Scientist: The target is the DUF1476 domain-containing protein from Polymorphobacter: MTTFDEREAGFEAKFTHDADVEFRIVARANKLLGTWAAGKLGMTPEASEDYARTVVHAEFEKAGHQGVFDKIFSDLAVRGIGISAADVRAAMDATQAEARHQIMDVA

The starting antibody Fv, numbered sequentially along each chain, is: VH: EVQLLESGPELVRLGASVKVSCKASGYFSINNWMYWVKQSHGKSLEWIGYINAFDGQTSYNQKFKGKATLTVDKSSSTAFMHLNSLTSEDSAVYYCARYDSDDDDDEENMYWGQGTSVTVSS VL: DIVMTQAAPSVPVTPGESVSISCRSSKSLDDLSGKGYLYWFLQRPGQSPQLLIYRASNRYSGVPDRFSGSGSGTAFTLRISKVEAEDVGVYYCMQALLLPATFGGGTKLDVK

Predicted complex (target, then binder):
Amino acid sequence: MTTFDEREAGFEAKFTHDADVEFRIVARANKLLGTWAAGKLGMTPEASEDYARTVVHAEFEKAGHQGVFDKIFSDLAVRGIGISAADVRAAMDATQAEARHQIMDVA
Amino acid sequence: EVQLLESGPELVRLGASVKVSCKASGYFSINNWMYWVKQSHGKSLEWIGYINAFDGQTSYNQKFKGKATLTVDKSSSTAFMHLNSLTSEDSAVYYCARYDSDDDDDEENMYWGQGTSVTVSS
Amino acid sequence: DIVMTQAAPSVPVTPGESVSISCRSSKSLDDLSGKGYLYWFLQRPGQSPQLLIYRASNRYSGVPDRFSGSGSGTAFTLRISKVEAEDVGVYYCMQALLLPATFGGGTKLDVK
Repeated sequence: MTTFDEREAGFEAKFTHDADVEFRIVARANKLLGTWAAGKLGMTPEASEDYARTVVHAEFEKAGHQGVFDKIFSDLAVRGIGISAADVRAAMDATQAEARHQIMDVA
Repeated sequence: EVQLLESGPELVRLGASVKVSCKASGYFSINNWMYWVKQSHGKSLEWIGYINAFDGQTSYNQKFKGKATLTVDKSSSTAFMHLNSLTSEDSAVYYCARYDSDDDDDEENMYWGQGTSVTVSS
Repeated sequence: DIVMTQAAPSVPVTPGESVSISCRSSKSLDDLSGKGYLYWFLQRPGQSPQLLIYRASNRYSGVPDRFSGSGSGTAFTLRISKVEAEDVGVYYCMQALLLPATFGGGTKLDVK
């Protein structure tokens, strides 16, 4: 047994932990964002929960959060909601910050 | 299973106020939504509003804005509905109901209180 | 508000027969994922409402197999096969897509 092997395992464990936290932050952020969008759409809590889940899943359709943006912007536009692309991006930034706060303060 | 216990029957005067309580078994979480529903004698159900049992966020049916105020007390796991300026039209049975949302939504959970009768007398 | 209509205020039925209860909405209840946000409740005499069917066709936990829901868009049906005496009560549909949530007028099942 060498100290080199122990250092490598510790670095990999930290890297895995940090990646897991980031994944949880993104998932939380997209749920918050879906809830925001459902509110703009006038949905009930029942429908809002399902809608938010579809937003979380849209994250995995395209790179760089583009799947989430495309889904929300399209859904709002189809319903005639006057929310700009800039407003959607601002909501994405705000929910990311809030999700990070929620995950980091509980930990 | 969640159980919801509402406060007992109320006989109140015209123009007075009443506060109905709804105590839930267990603790509230952000996934818990408390609905309030009115049923006048021999009539259908009317949705009054909801409150998120954890953070107190509310939404009201416009018909009941100014009439009903919904609150929660997390430390007692109790939701409240306050009705003001009572008239004979407010005589009804009032239900609380709890909708539990879930991240892995393969099924929905909804639980109902036993109802609180409110009678407004002149 | 979305208006929910149950055209039949009551339906007589003999135990062992099947019955269907209809509900129509003034607006499509399909969400952007294609699901219908239509719920069915039974209120037995002197009792609180109880959930039977959620999202048009899903039976709530503990609800007997003889209850089934179908429909989409603006037209929905609750079917009760082999009706039993305990099925007596008023059946309400409710939409839960858009605020405020709204109920139909109810259909009384009169078991003879």

All structures and binding outcomes here are predicted, not measured.

Suppose the binder acquires H:D104E/L:Y37I, with H: and L: marking its heavy and light chains and target residues left unprefixed. Which way does binding move?

Colleague: Downward, the prediction says. L:Y37 in CDR-L1 rests against A47 and D50 and hydrogen-bonds to D50, while H:D104 in CDR-H3 has no stable contact. Isoleucine lacks tyrosine's reach, which may matter, but the variant cannot be placed reliably on the target. The start remains the running best.

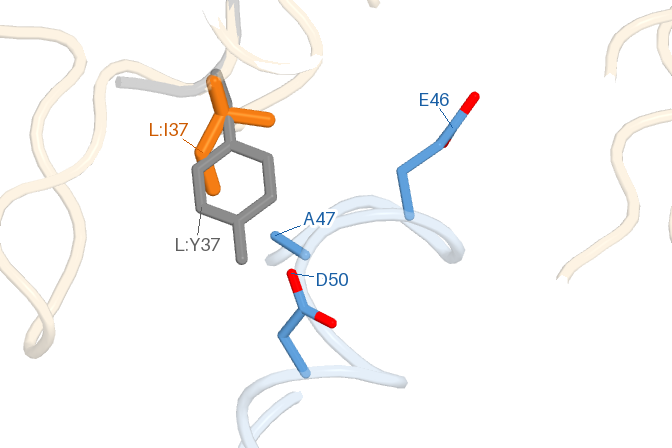
L:Y37I overlaid on the earlier pose near E46, A47 and D50, with the old side chain gray, the new one orange and target residues blue. In every panel, a dashed line is a polar contact in that particular model; the text goes by what most predictions agree on, which may be fewer bonds.

Scientist: Is binding gained or reduced with L:Y37T/L:L97T?

Colleague: Sharply reduced, by prediction. The ring at L:37 is again removed, and L:L97 in CDR-L3 originally makes a backbone-to-backbone hydrogen bond with T44. Threonine could in principle keep that bond, but no trustworthy pose emerges, and the two effects cannot be separated.

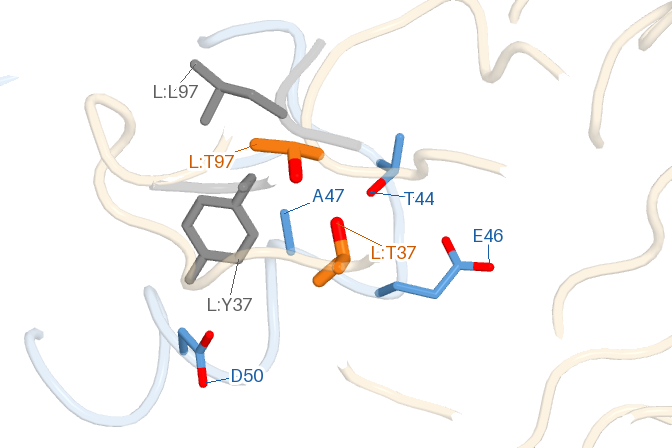
L:Y37T/L:L97T with T44, E46, A47 and D50.

Scientist: Imagine a version differing only by H:N31G/H:Y99W. How does its affinity compare?

Colleague: Predicted affinity is comparable, so the start stays. H:31 in CDR-H1 has no lasting contact either way, and tryptophan at H:99 in CDR-H3 lies against E46 as tyrosine does. Elsewhere, L:K35 comes near the similarly positive R53.

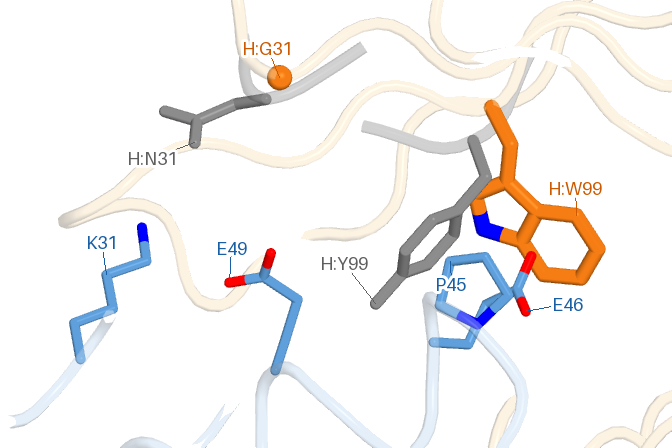
H:N31G/H:Y99W with K31, P45, E46 and E49.

Scientist: Does L:L97P/L:L98I bring stronger binding than the running best?

Colleague: No, modelled binding weakens greatly. In the running best, the L:L97 backbone bonds to T44, and L:L98 grazes the stretch from L41 to T44. Proline restricts the backbone and removes its amide hydrogen, so it may distort CDR-L3. That is an inference, since the variant has no dependable pose and isoleucine could contribute.

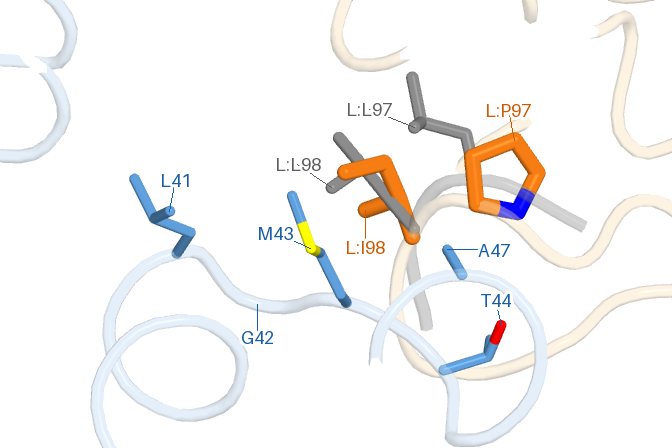
L:L97P/L:L98I with L41, G42, M43, T44 and A47.

Scientist: Is H:W33L/H:D105E harmful or helpful?

Colleague: Neither, in the prediction, and it is set aside. Leucine at H:33 in CDR-H1 still meets P45, suggesting that a smaller hydrophobic group can serve there. H:105 in CDR-H3 has no steady partner before or after. H:D103 loses its backbone hydrogen bond to R53 without evident cost.

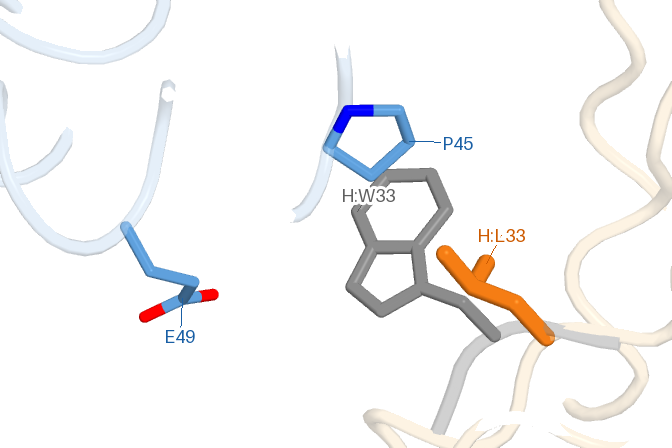
H:W33L with P45 and E49.

Scientist: If the running best acquires H:Y99W/H:S101R, where does binding go?

Colleague: Upward, by prediction, making this the running best. H:W99 now lies against both E46 and E49. Also in CDR-H3, H:S101 only brushes E49, whereas arginine reaches D50 for a salt bridge, despite approaching the positive R53. R53 gains a salt bridge with H:D106 and loses its bond to H:D103. Better charge pairing plausibly helps, since H:Y99W brings no gain alongside H:N31G, but neither substitution appears alone.

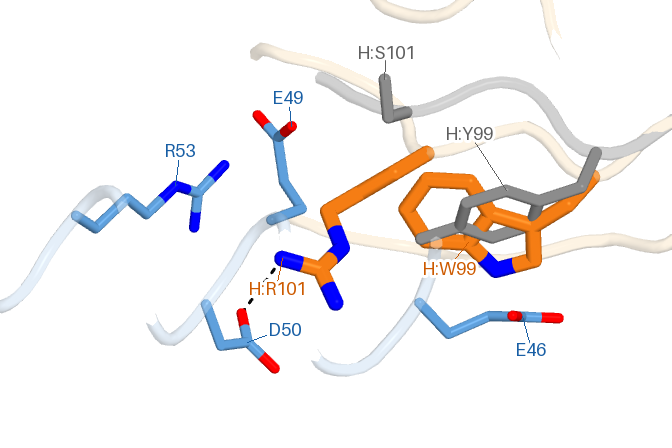
H:Y99W/H:S101R with E46, E49, D50 and R53, the old binder overlaid on the new pose.

Scientist: Does L:Y37W/L:A101H gain or reduce binding?

Colleague: A gain is predicted, and both carry forward. L:W37 gives up the hydrogen bond to D50, but its broader ring covers E46 as well as A47 and D50. In CDR-L3, L:A101 hardly reaches T44, while histidine sits against T44 and E46 and hydrogen-bonds to E46. Enclosing that glutamate from the light chain may outweigh the packing lost by H:Y35 and H:W99.

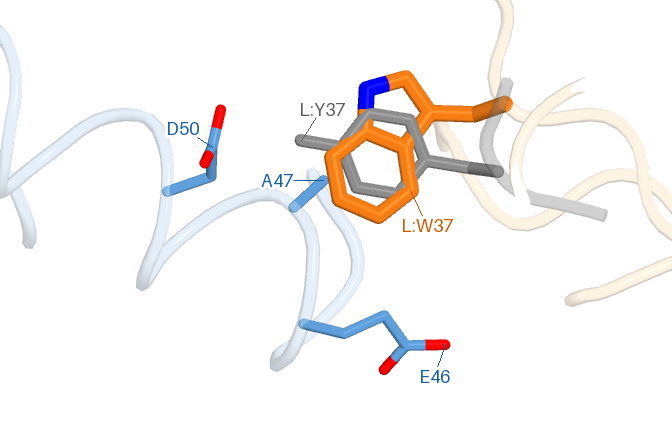
L:Y37W with E46, A47 and D50.

Scientist: Picture the running best with just L:S33A/L:W37R. How does affinity compare?

Colleague: Computed affinity is roughly unchanged, so the running best stands. L:S33 in CDR-L1 has only a faint contact with T54 to lose. Arginine keeps the packing against A47 and D50, salt-bridges to D50 and hydrogen-bonds to the E46 backbone. A long, positive side chain seems able to replace the ring on this acidic helix.

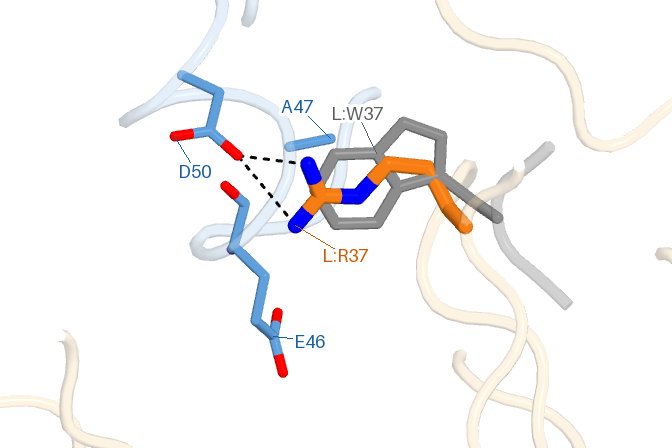
L:W37R with E46, A47 and D50.

Scientist: Does H:W33Y/H:M110Y strengthen binding?

Colleague: Yes, stronger binding is predicted, and this becomes the running best. H:Y33 stays against P45 but drops tryptophan's hydrogen bond to E49. In CDR-H3, H:M110 has no consistent contact, whereas tyrosine presses on E46 and hydrogen-bonds to it. H:Y35 and H:W99 also recover their packing. Another donor for the E46 carboxylate is a plausible reason, though the gain belongs to the pair.

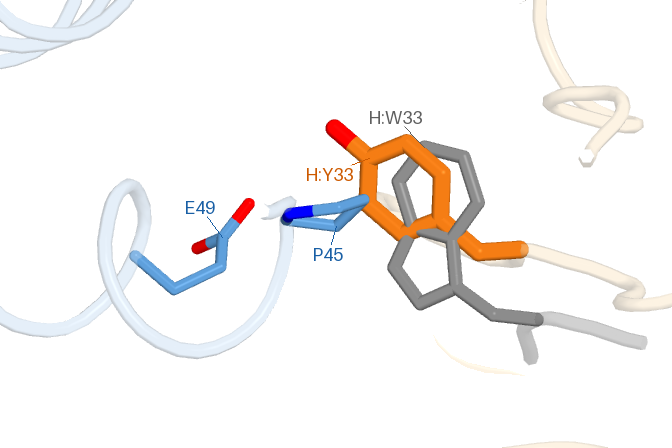
H:W33Y with P45 and E49.

Scientist: Does L:A96S/L:L99R help or harm?

Colleague: Neither, as modelled, so it is not kept. Both CDR-L3 positions retain their backbone hydrogen bonds, L:96 to T44 and L:99 to G42. Serine loses alanine's packing against E46, while arginine stays on M43 and T44, adding packing on G42 and a bond to the M43 backbone. Reliance on backbone bonds may explain the tolerance.

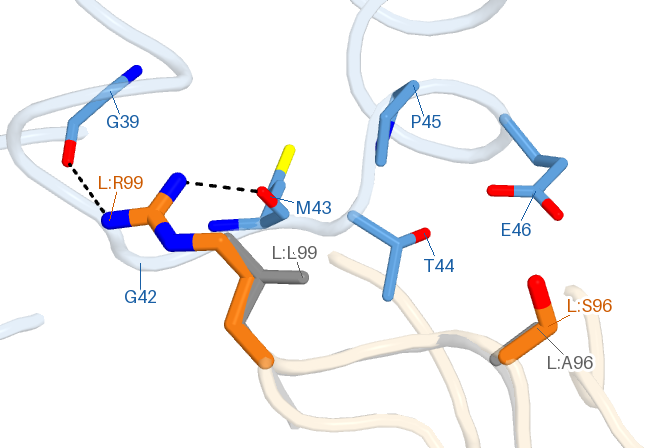
L:A96S/L:L99R with G42, M43, T44 and E46.

Scientist: Suppose this round adds H:I30V/H:D106E. Which way does binding move?

Colleague: Probably nowhere; the prediction is flat and the running best holds. H:30 in CDR-H1 trades a glancing contact with K31 for one with E49. H:E106 preserves the R53 salt bridge, so either length of acidic side chain appears to fit.

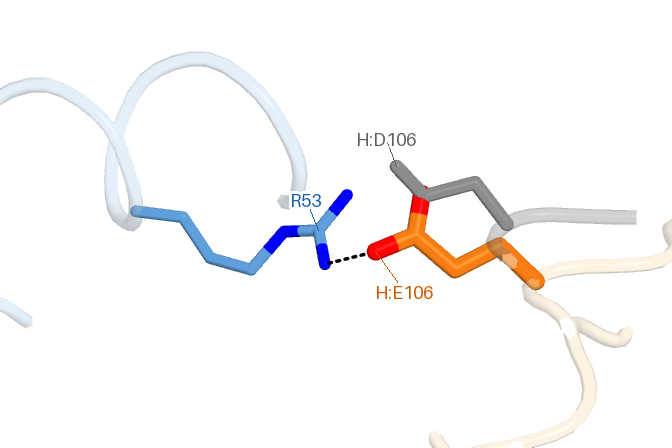
H:D106E with R53.

Scientist: With H:Y50V/L:A96Q, is binding gained or reduced?

Colleague: Reduced, according to the prediction. H:Y50 in CDR-H2 lies against P45, which the shorter valine scarcely reaches. L:Q96 keeps alanine's contacts with T44 and E46. Nearby, H:Y33 gains a bond to E49, but H:Y35, H:W99 and H:R101 each lose some packing. Thinner aromatic cover on the proline may be responsible, as may glutamine's bulk.

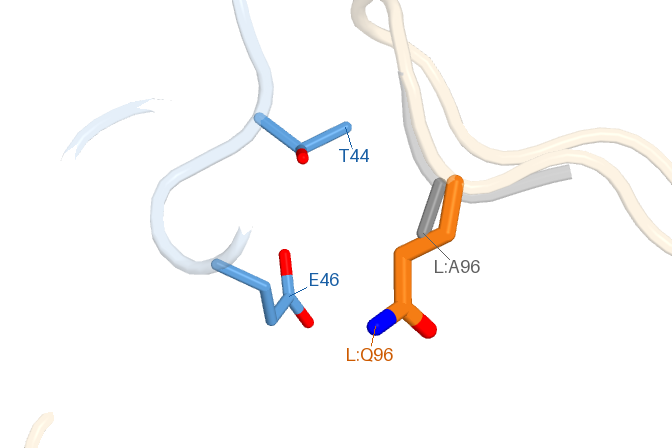
L:A96Q with T44 and E46.

Scientist: Imagine changing only H:Y35W/L:A96I. How does affinity compare with the running best?

Colleague: Lower affinity is expected. Tryptophan at H:35 in CDR-H1 keeps the hydrogen bond to E46 but leaves P45. L:I96 retains alanine's contacts and adds packing against T44, while H:Y110 loses its packing on E46. The larger side chains may crowd the space around E46, although the contacts do not settle this.

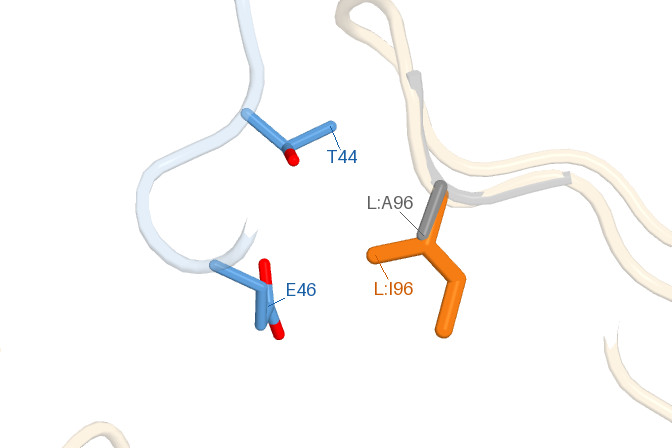
L:A96I with T44 and E46.

Scientist: Does H:N31H/L:H101A produce stronger binding?

Colleague: No, predicted binding about matches the running best, which stays. H:31 goes from no stable contact to touching and hydrogen-bonding E49. Alanine at L:101 gives up histidine's packing and its bond to E46, only skimming T44. The effects may cancel, or both may be small.

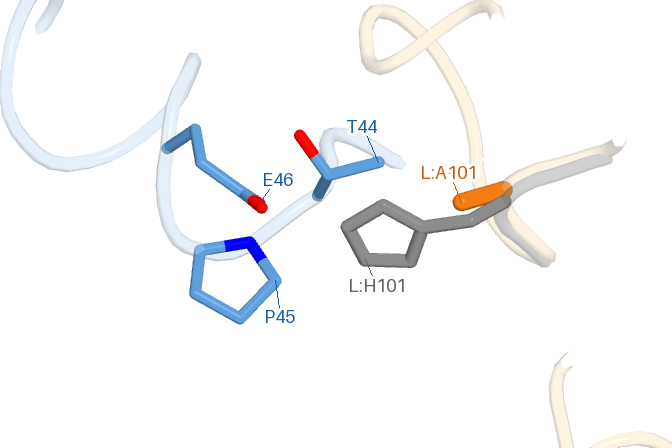
L:H101A with T44, P45 and E46.

Scientist: Which design is best overall?

Colleague: The one from round nine, carrying H:W33Y/H:Y99W/H:S101R/H:M110Y/L:Y37W/L:A101H. It is predicted to bind far better than the start, with a confidently modelled interface.

Its sequence is: VH: EVQLLESGPELVRLGASVKVSCKASGYFSINNYMYWVKQSHGKSLEWIGYINAFDGQTSYNQKFKGKATLTVDKSSSTAFMHLNSLTSEDSAVYYCARWDRDDDDDEENYYWGQGTSVTVSS VL: DIVMTQAAPSVPVTPGESVSISCRSSKSLDDLSGKGWLYWFLQRPGQSPQLLIYRASNRYSGVPDRFSGSGSGTAFTLRISKVEAEDVGVYYCMQALLLPHTFGGGTKLDVK

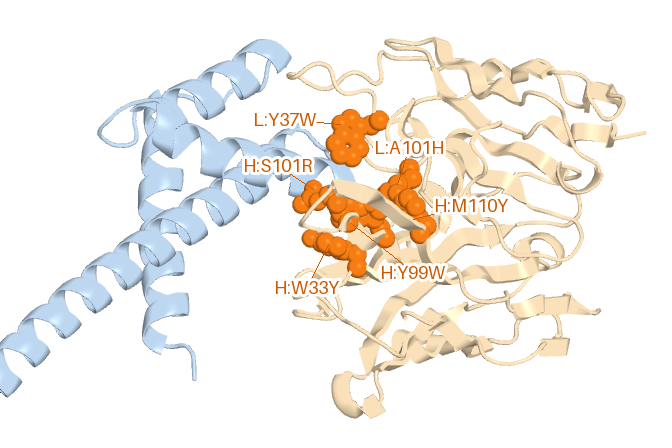
The whole final complex, with the target pale blue, the binder pale orange and side chains that differ from the start as orange spheres.

Scientist: What does this target want from a binder?

Colleague: The predictions favor rings and hydrogen-bond donors around E46: H:Y35, H:Y110 and L:H101 bond to it, flanked by H:W99 and L:W37. P45 takes hydrophobic cover from H:Y33, H:Y35 and H:Y50, with leucine tolerated at H:33. L:37 suits a large side chain, aromatic or arginine. The backbone at L:96, L:97 and L:99 holds the G42 to T44 loop, and L:L32 rests on D75 and R79. An acid at H:106 pairs with R53. H:R101 ends up against R53 without its D50 salt bridge, which L:K35 supplies, so its role is less certain.

The predictions disfavor short branched residues at L:37, proline at L:97, valine at H:50, tryptophan at H:35 and bulk at L:96, though each warning comes from paired substitutions.